Student: The target is a DUF424 domain-containing protein from Thermoprotei.

Target sequence: MAGKESNLVYVKEFESSGELIVAVCDSDLLGKTISDDKISVYIDPVFYGGRLIDIEEALRLIDRSTIANLFGSKIVTAAMEKGLVHPDSVIEINGVLHAQIIKVF

Starting binder: EIVEFLVKVIRKLLDEIDFDEDVSELFELLVKALRERDKELVKEAIKLLEKYERQVEEDSEDRALLRFIKQLIITFGLNDDDNITQFIREDNQ

The two are predicted to dock like this:
């Protein structure tokens, strides 16, 4: 059962004036502050604390989004494997992977 | 290009927030900081965002939106490498 739970991420969707924004974080990051010597980021439950869903479903939402904000090695690695995130565009904050996807048409 | 898209998104997010006062100064500073890629302007914008965070209710969507804008600025503007922006492969059909 541990493997099934490790395949879940938090996803919250925001729609604003025709833009679909999707915030995704690995399930163990919600409510934590991730910091290194340059950056401090709060994984805000109001922004990330939506539904807990399968990574595959999260990837479909990310693919449909205008903007996706991803925190965590599970979701970021999965997005890279699907070609949604370029490996050169991933940053690491104190061991936590972060990526943002912005679609321009 | 990517900066101009971010500026558009930030404008839209700020429009969602019910401010008691005119926030033109905040928006102009954010735009300048992003367009010039000036880390000192980014730090000033963060301080101004934090001022507005204190003016909205603690558990509100407005505060969460301000924190999201702050995250965009921090990760895009203060990192020595370019912040992560990926163009998803355009429709090839």

Tutor: All structures and binding outcomes here are computed predictions, not measurements.

Student: Assess whether the binder edits F68V and Q86H damage binding to the target.

Tutor: They don't; predicted binding improves, and this becomes the template. In the binder's fourth helix, Phe68 lies against target Phe47 and Asn69, whereas Val68 meets target Phe14 and Phe47. The binder shifts, perhaps because the smaller side chain lets the helix settle differently. Its loop position 86 only grazes the target before and after, but neither edit is tested alone.

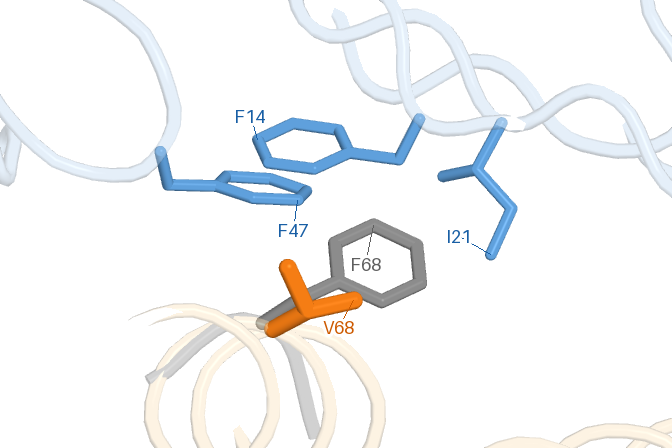
F68V near target Phe14, Ile21 and Phe47, with the old side chain gray, the new one orange and target residues blue. The close-ups each come from a single predicted structure, whose polar contacts are dashed; the text follows the consensus of the predictions, so the two can differ.

Student: Tell me what F5E with T75A does to affinity.

Tutor: Predicted affinity is about unchanged, so the template stays. Binder Glu5 keeps the phenylalanine's contacts with target Ile102 and Val104 but loses Thr66 and Ile67. Binder Ala75 touches target Gln100, giving up the threonine's hydrogen bonds to that residue and Asn69. Neither original side chain seems essential.

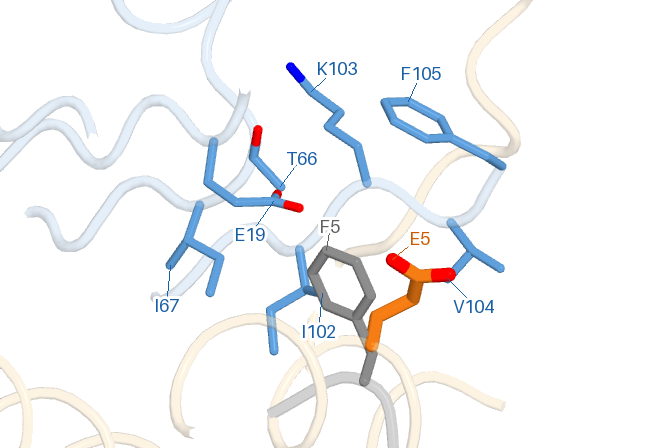
F5E beside target Thr66, Ile67, Ile102 and Val104.

Student: Classify the effect of T85V, F87V and R89Y on affinity: enhancing, neutral or detrimental?

Tutor: Detrimental, in the prediction. Binder Thr85, Phe87 and Arg89 pair backbone to backbone with the target strand at Gln100, Ile102 and Val104, and the threonine also hydrogen-bonds to target His86 and Ser89. After the edits, the pose moves and these bonds disappear. Losing that pairing plausibly explains the decline.

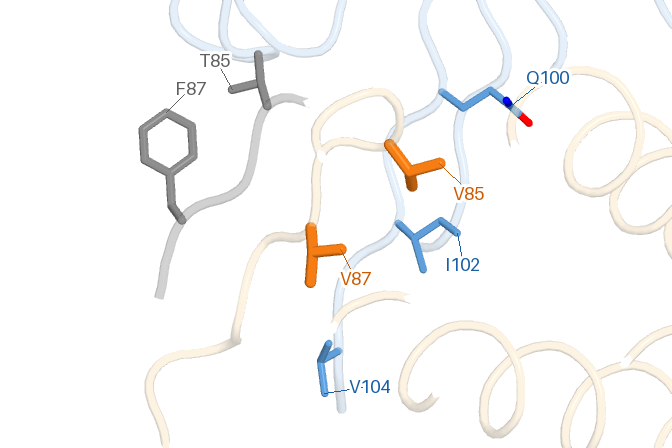
T85V and F87V alongside target Gln100, Ile102 and Val104.

Student: Do L78F and T85I damage binding?

Tutor: They do; modelled binding suffers. Binder Leu78 nestles among target Ile39, Val41, Ile91 and Ile93, while Phe78, in a shifted pose, reaches only Ile39. Binder Ile85 loses the threonine's hydrogen bonds, as valine did. Both replacements lack a hydroxyl, which may matter in this template, though both come with other edits.

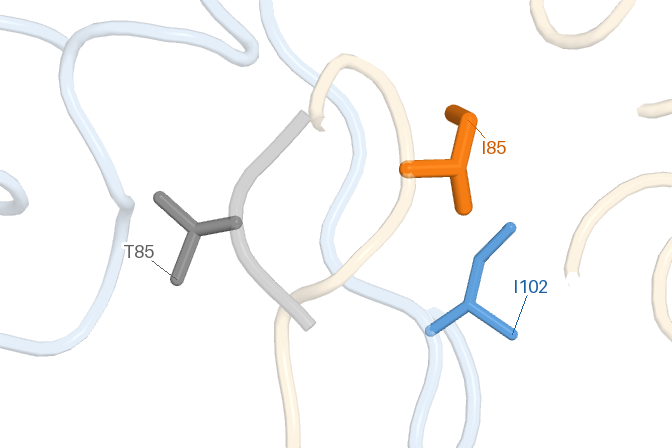
T85I next to target Ile102.

Student: What do D82N and R89G do to affinity?

Tutor: They leave computed affinity much the same and are not kept. Binder position 82 has no lasting target contact either way. Binder Gly89 gives up the arginine's contacts with target Lys103 and Phe105 and its backbone bond to Val104, so this end of the pairing appears dispensable.

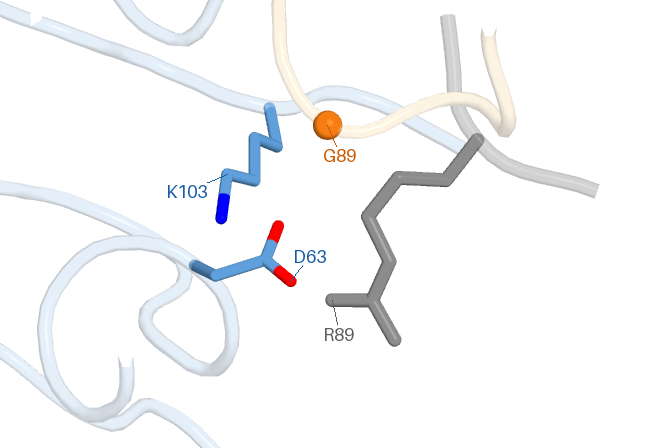
R89G with target Asp63 and Lys103.

Student: Are A64F, D82Q and N83Q together enhancing, neutral or detrimental?

Tutor: Detrimental to predicted affinity. Binder Ala64 only brushes target Val46, whereas Phe64 reaches target Phe14, Ile21 and Phe47. Binder Gln82 gains target Ile91, and position 83 stays marginal. But the binder moves, and its first helix loses contacts with target Ile67 and Ile102. Added bulk may win local contacts at the expense of the overall fit.

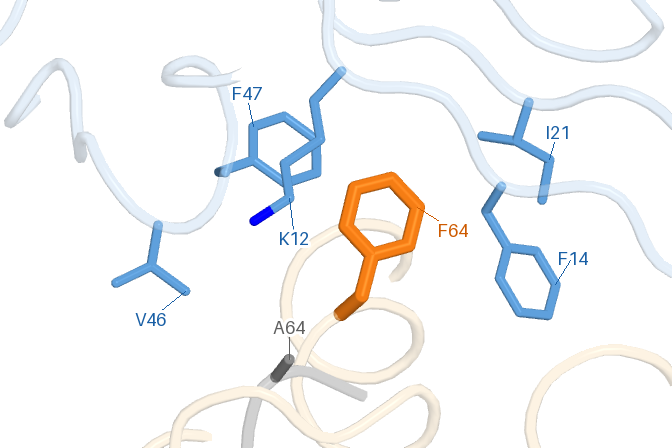
A64F among target Phe14, Ile21, Val46 and Phe47.

Student: Assess whether V68K, L78W and R89V damage binding.

Tutor: They do; predicted binding suffers badly. No reliable arrangement of the complex emerges, so the new contacts are unknown. Putting a charge where binder Val68 meets target Phe14 and Phe47 could be costly, as could fitting tryptophan into the space of binder Leu78, but the causes cannot be separated.

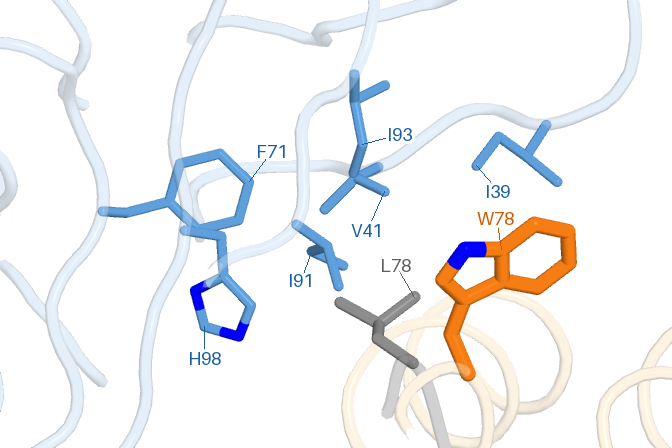
L78W with target Ile39, Val41, Ile91 and Ile93.

Student: Tell me what Q71V with F76L does to affinity.

Tutor: It lowers modelled affinity. Binder Gln71 rests against target Phe47, while the shorter Val71 only skims target Tyr48 and Asn69. Binder position 76 loses a faint contact with target Gln100. Position 71 may need more reach or polarity than valine offers.

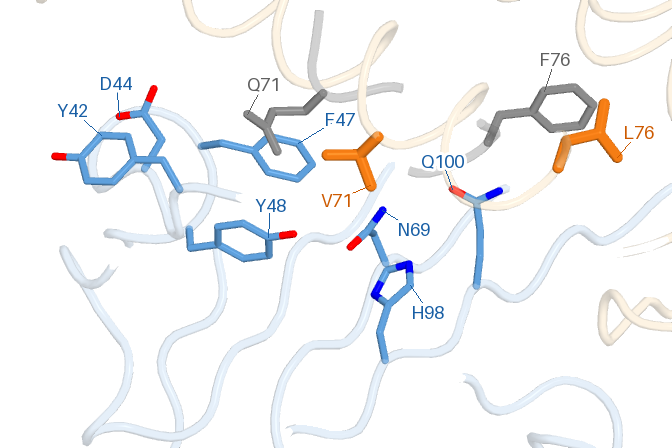
Q71V and F76L near target Phe47, Tyr48, Asn69 and Gln100.

Student: How would you classify R67A with L78N?

Tutor: Neutral in the prediction, so the template stands. Binder Ala67 still touches target Val46 but cannot keep the arginine's salt bridge to Asp44. Of the leucine's hydrophobic partners, binder Asn78 retains only target Ile39. New contacts elsewhere, including a hydrogen bond from binder Glu16 to target Ser17, may compensate.

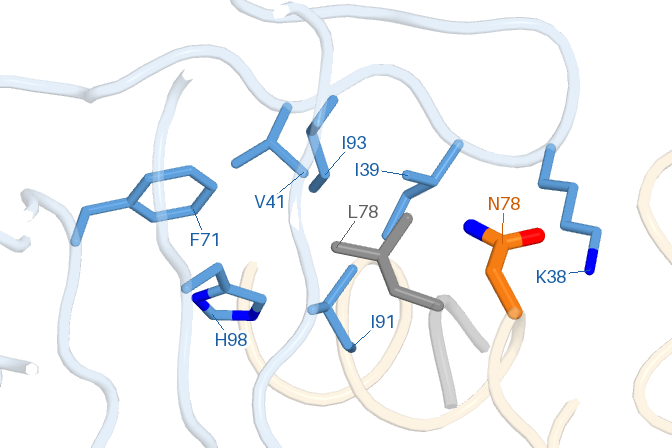
L78N beside target Ile39, Val41, Ile91 and Ile93.

Student: Does L13A with I84M harm binding?

Tutor: It does; binding is expected to weaken. Shortening binder Leu13 removes its contact with target Ile21, and the same helix loses hydrophobic contacts and the salt bridge from its Lys12 to target Glu19. Binder position 84 touches target Ile102 either way, so a loosened first helix is a plausible cause.

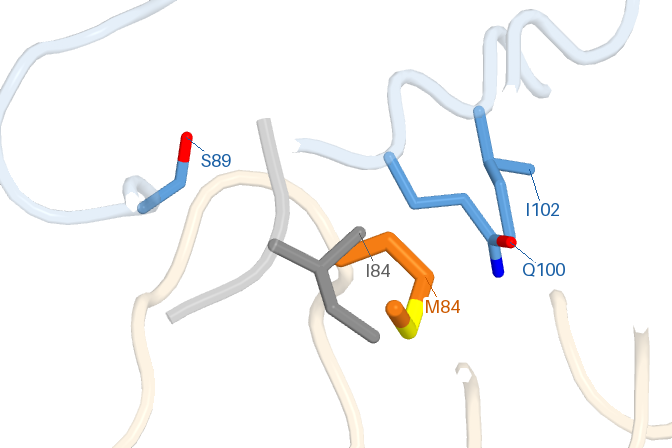
I84M near target Ser89, Gln100 and Ile102.

Student: What happens to affinity with Q71E and L72A?

Tutor: Predicted affinity rises, and both edits enter the template. Binder Glu71 trades the glutamine's contact with target Phe47 for hydrogen bonds to Tyr48 and Asn69, whose donor groups suit a carboxylate. Binder Ala72 gives up the leucine's contact with target Ile67 and makes a backbone hydrogen bond to Gln100. The pose shifts too, so later trials start from different contacts.

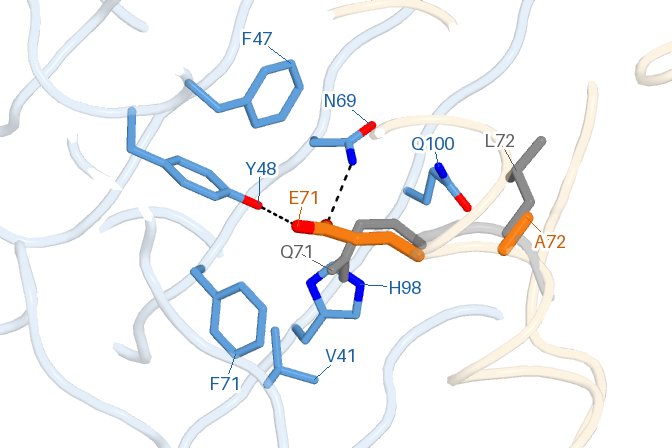
Q71E and L72A with target Phe47, Tyr48, Asn69 and Gln100.

Student: Classify E58A with E61L: enhancing, neutral or detrimental?

Tutor: Neutral, as computed, and neither is kept. Binder position 58 remains at the fringe of target Val46. Binder Leu61 touches target Phe14 and Ser16, as the glutamate does, but loses Glu15. Simply making this position hydrophobic does not appear to be enough for a gain.

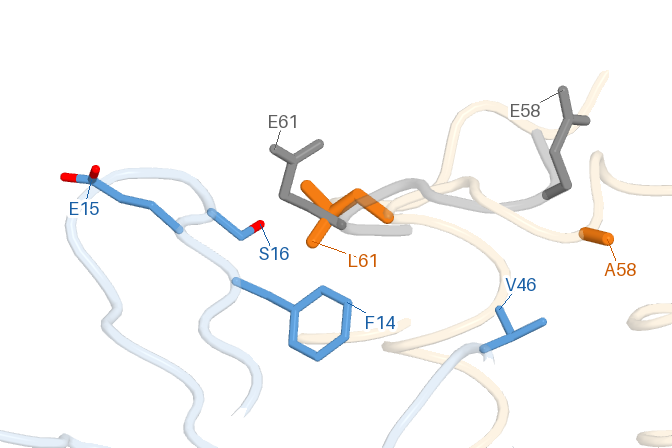
E61L and E58A near target Phe14, Glu15, Ser16 and Val46.

Student: Assess whether L78H and F87Y damage binding.

Tutor: They don't; predicted binding is stable, and the template is unchanged. Binder Leu78 now touches only target Ile39, and histidine adds Ile91. Binder Tyr87 sits more loosely than the phenylalanine, which leans on target His86 and Ser89. These small changes may offset each other.

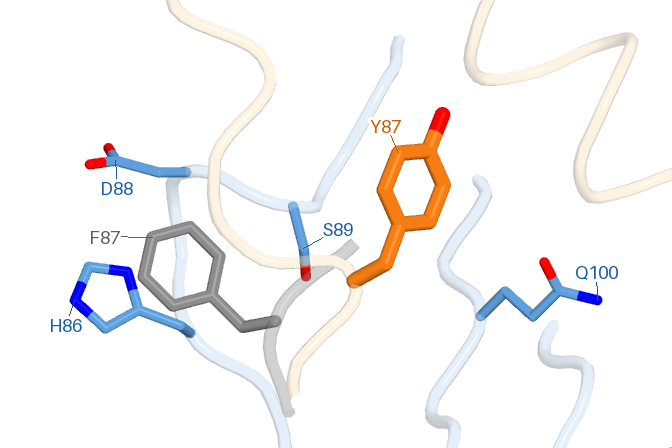
F87Y beside target His86, Asp88, Ser89 and Gln100.

Student: Tell me what E58K, V68A and D80E do to affinity.

Tutor: They lower predicted affinity sharply, leaving no trustworthy placement of the binder. In the template, binder Val68 contacts target Ile67 and bonds through its backbone to Gln100, while binder Asp80 forms a salt bridge with target Lys38. Alanine may underfill the valine's space, but the longer acid at 80 or the reversed charge at 58 could also contribute.

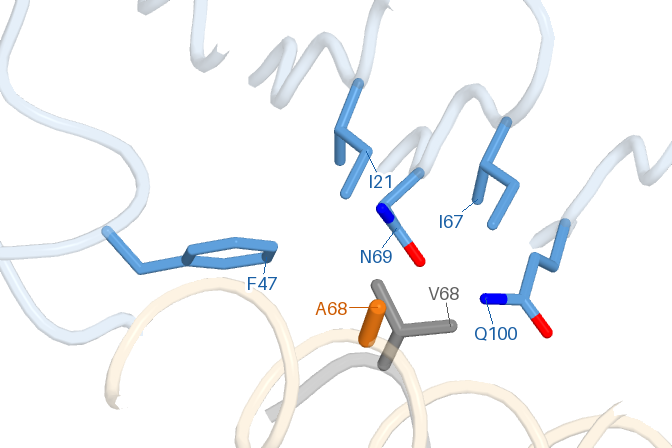
V68A among target Ile21, Phe47, Ile67 and Gln100.

Student: Is the combination of D59E, E90G and N92D enhancing, neutral or detrimental?

Tutor: Detrimental, as modelled. Binder position 59 keeps its salt bridge to target Lys12, and binder position 92 still lacks a stable contact. Binder Gly90 loses the glutamate's contact with target Val104. That modest difference does not clearly explain the decline.

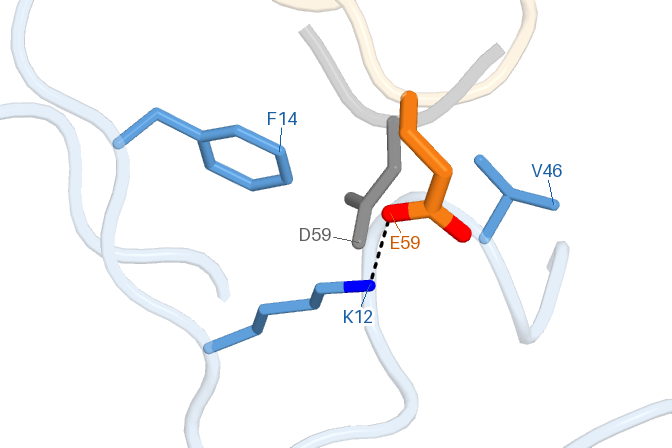
D59E near target Lys12, Phe14 and Val46.

Student: Do E61F, R63Y and N83R damage binding?

Tutor: They don't; computed binding improves, and all three join the template. Binder Phe61 keeps target Phe14, Glu15 and Ser16 and extends to Glu19 and Ile21. Binder Tyr63 exchanges the arginine's salt bridge with target Asp44 for contact with Val46 and Phe47. Binder Arg83 has no persistent partner, so the rings covering nonpolar surface seem the likelier contributors.

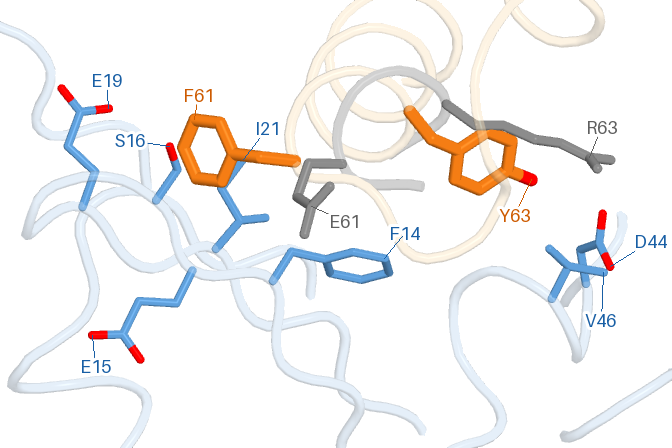
E61F and R63Y with target Phe14, Glu19, Ile21, Asp44 and Val46.

Student: What do A64H and I88Q do to affinity?

Tutor: They lower it greatly in the prediction. Binder Ala64 fits against target Phe14 and Ile21. Histidine loses Ile21 and meets target Val46 and Phe47, while binder Tyr63 loses that same Phe47, which suggests crowding. Binder Gln88 also abandons the isoleucine's contacts with target His86 and Ser89, so either edit could be responsible.

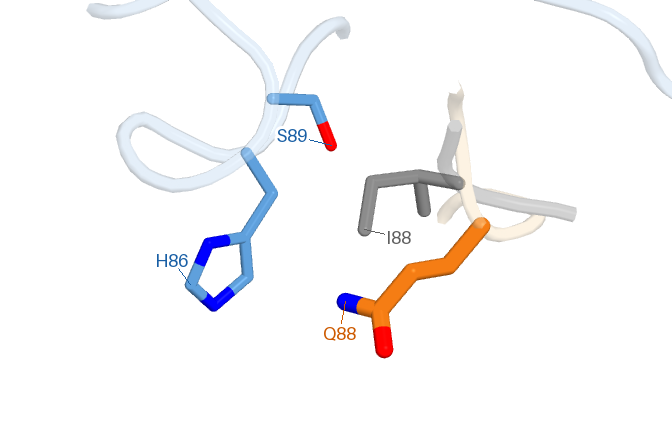
I88Q beside target His86 and Ser89.

Student: Classify the effect of F61I with R83N.

Tutor: Neutral for predicted affinity, so the template keeps Phe61 and Arg83. Binder Ile61 reaches the same target residues as phenylalanine, including Glu19 and Ile21, which leucine missed in an earlier template. Coverage may therefore matter more than aromaticity. Binder position 83 stays unengaged and looks unimportant here.

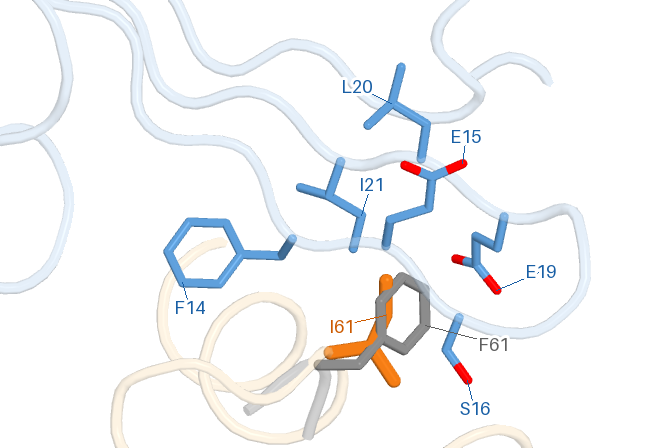
F61I against target Phe14, Glu15, Ser16, Glu19 and Ile21.

Student: Assess whether I2P and E58P damage binding.

Tutor: They don't; predicted binding improves, and both are kept. Binder position 2 makes no lasting contact either way. Binder Glu58 rests on target Val46, whereas Pro58 only brushes target Lys12, Phe14 and Val46. The contacts don't explain the gain, though proline might stiffen the loop leading into the fourth helix.

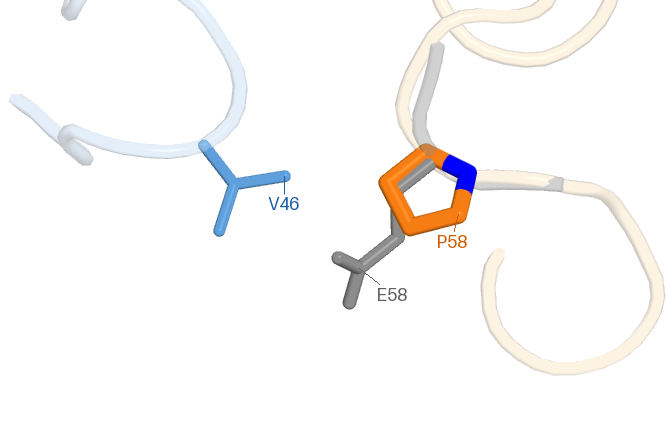
E58P next to target Val46.

Student: Which design is best overall?

Tutor: This latest template, which is predicted to bind far better than the start, with a confidently modelled interface. It carries I2P, E58P, E61F, R63Y, F68V, Q71E, L72A, N83R and Q86H.

Final binder: EPVEFLVKVIRKLLDEIDFDEDVSELFELLVKALRERDKELVKEAIKLLEKYERQVEPDSFDYALLRVIKEAIITFGLNDDDRITHFIREDNQ

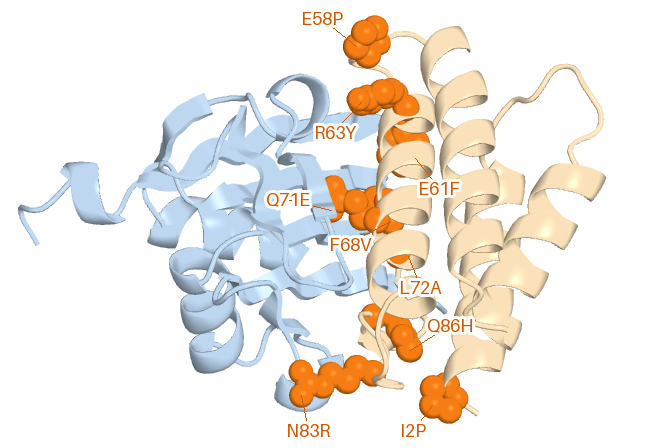
The final complex, with the target pale blue, the binder pale orange and side chains that differ from the start as orange spheres.

Student: What does this target want from a binder?

Tutor: The predictions favor an interface centred on the binder's fourth helix, though every trial combines edits, so preferences at single positions are inferences. Binder position 61 suits phenylalanine or isoleucine, spanning target Phe14 to Ile21, and position 63 suits tyrosine against target Val46 and Phe47. Nearby, the binder does best with compact side chains, alanine at 64 and 72 and valine at 68. Its Glu71 supplies hydrogen bonds to target Tyr48 and Asn69.

Around that core, the favored binder keeps Asp80 paired with target Lys38, a backbone bond from His86 to target Gln100, and Val9 and Lys12 against target Ile102 and Val104. It also has prolines at 2 and 58.

The predictions disfavor combinations that enlarge binder position 64, put lysine or alanine at 68, shorten 71 to valine, or strip the hydrophobic bulk from 13 or 88. In the earlier pose, they also disfavor those replacing binder Thr85 with a nonpolar residue. Extra contacts at one position seem to help only when the rest of the binder still fits.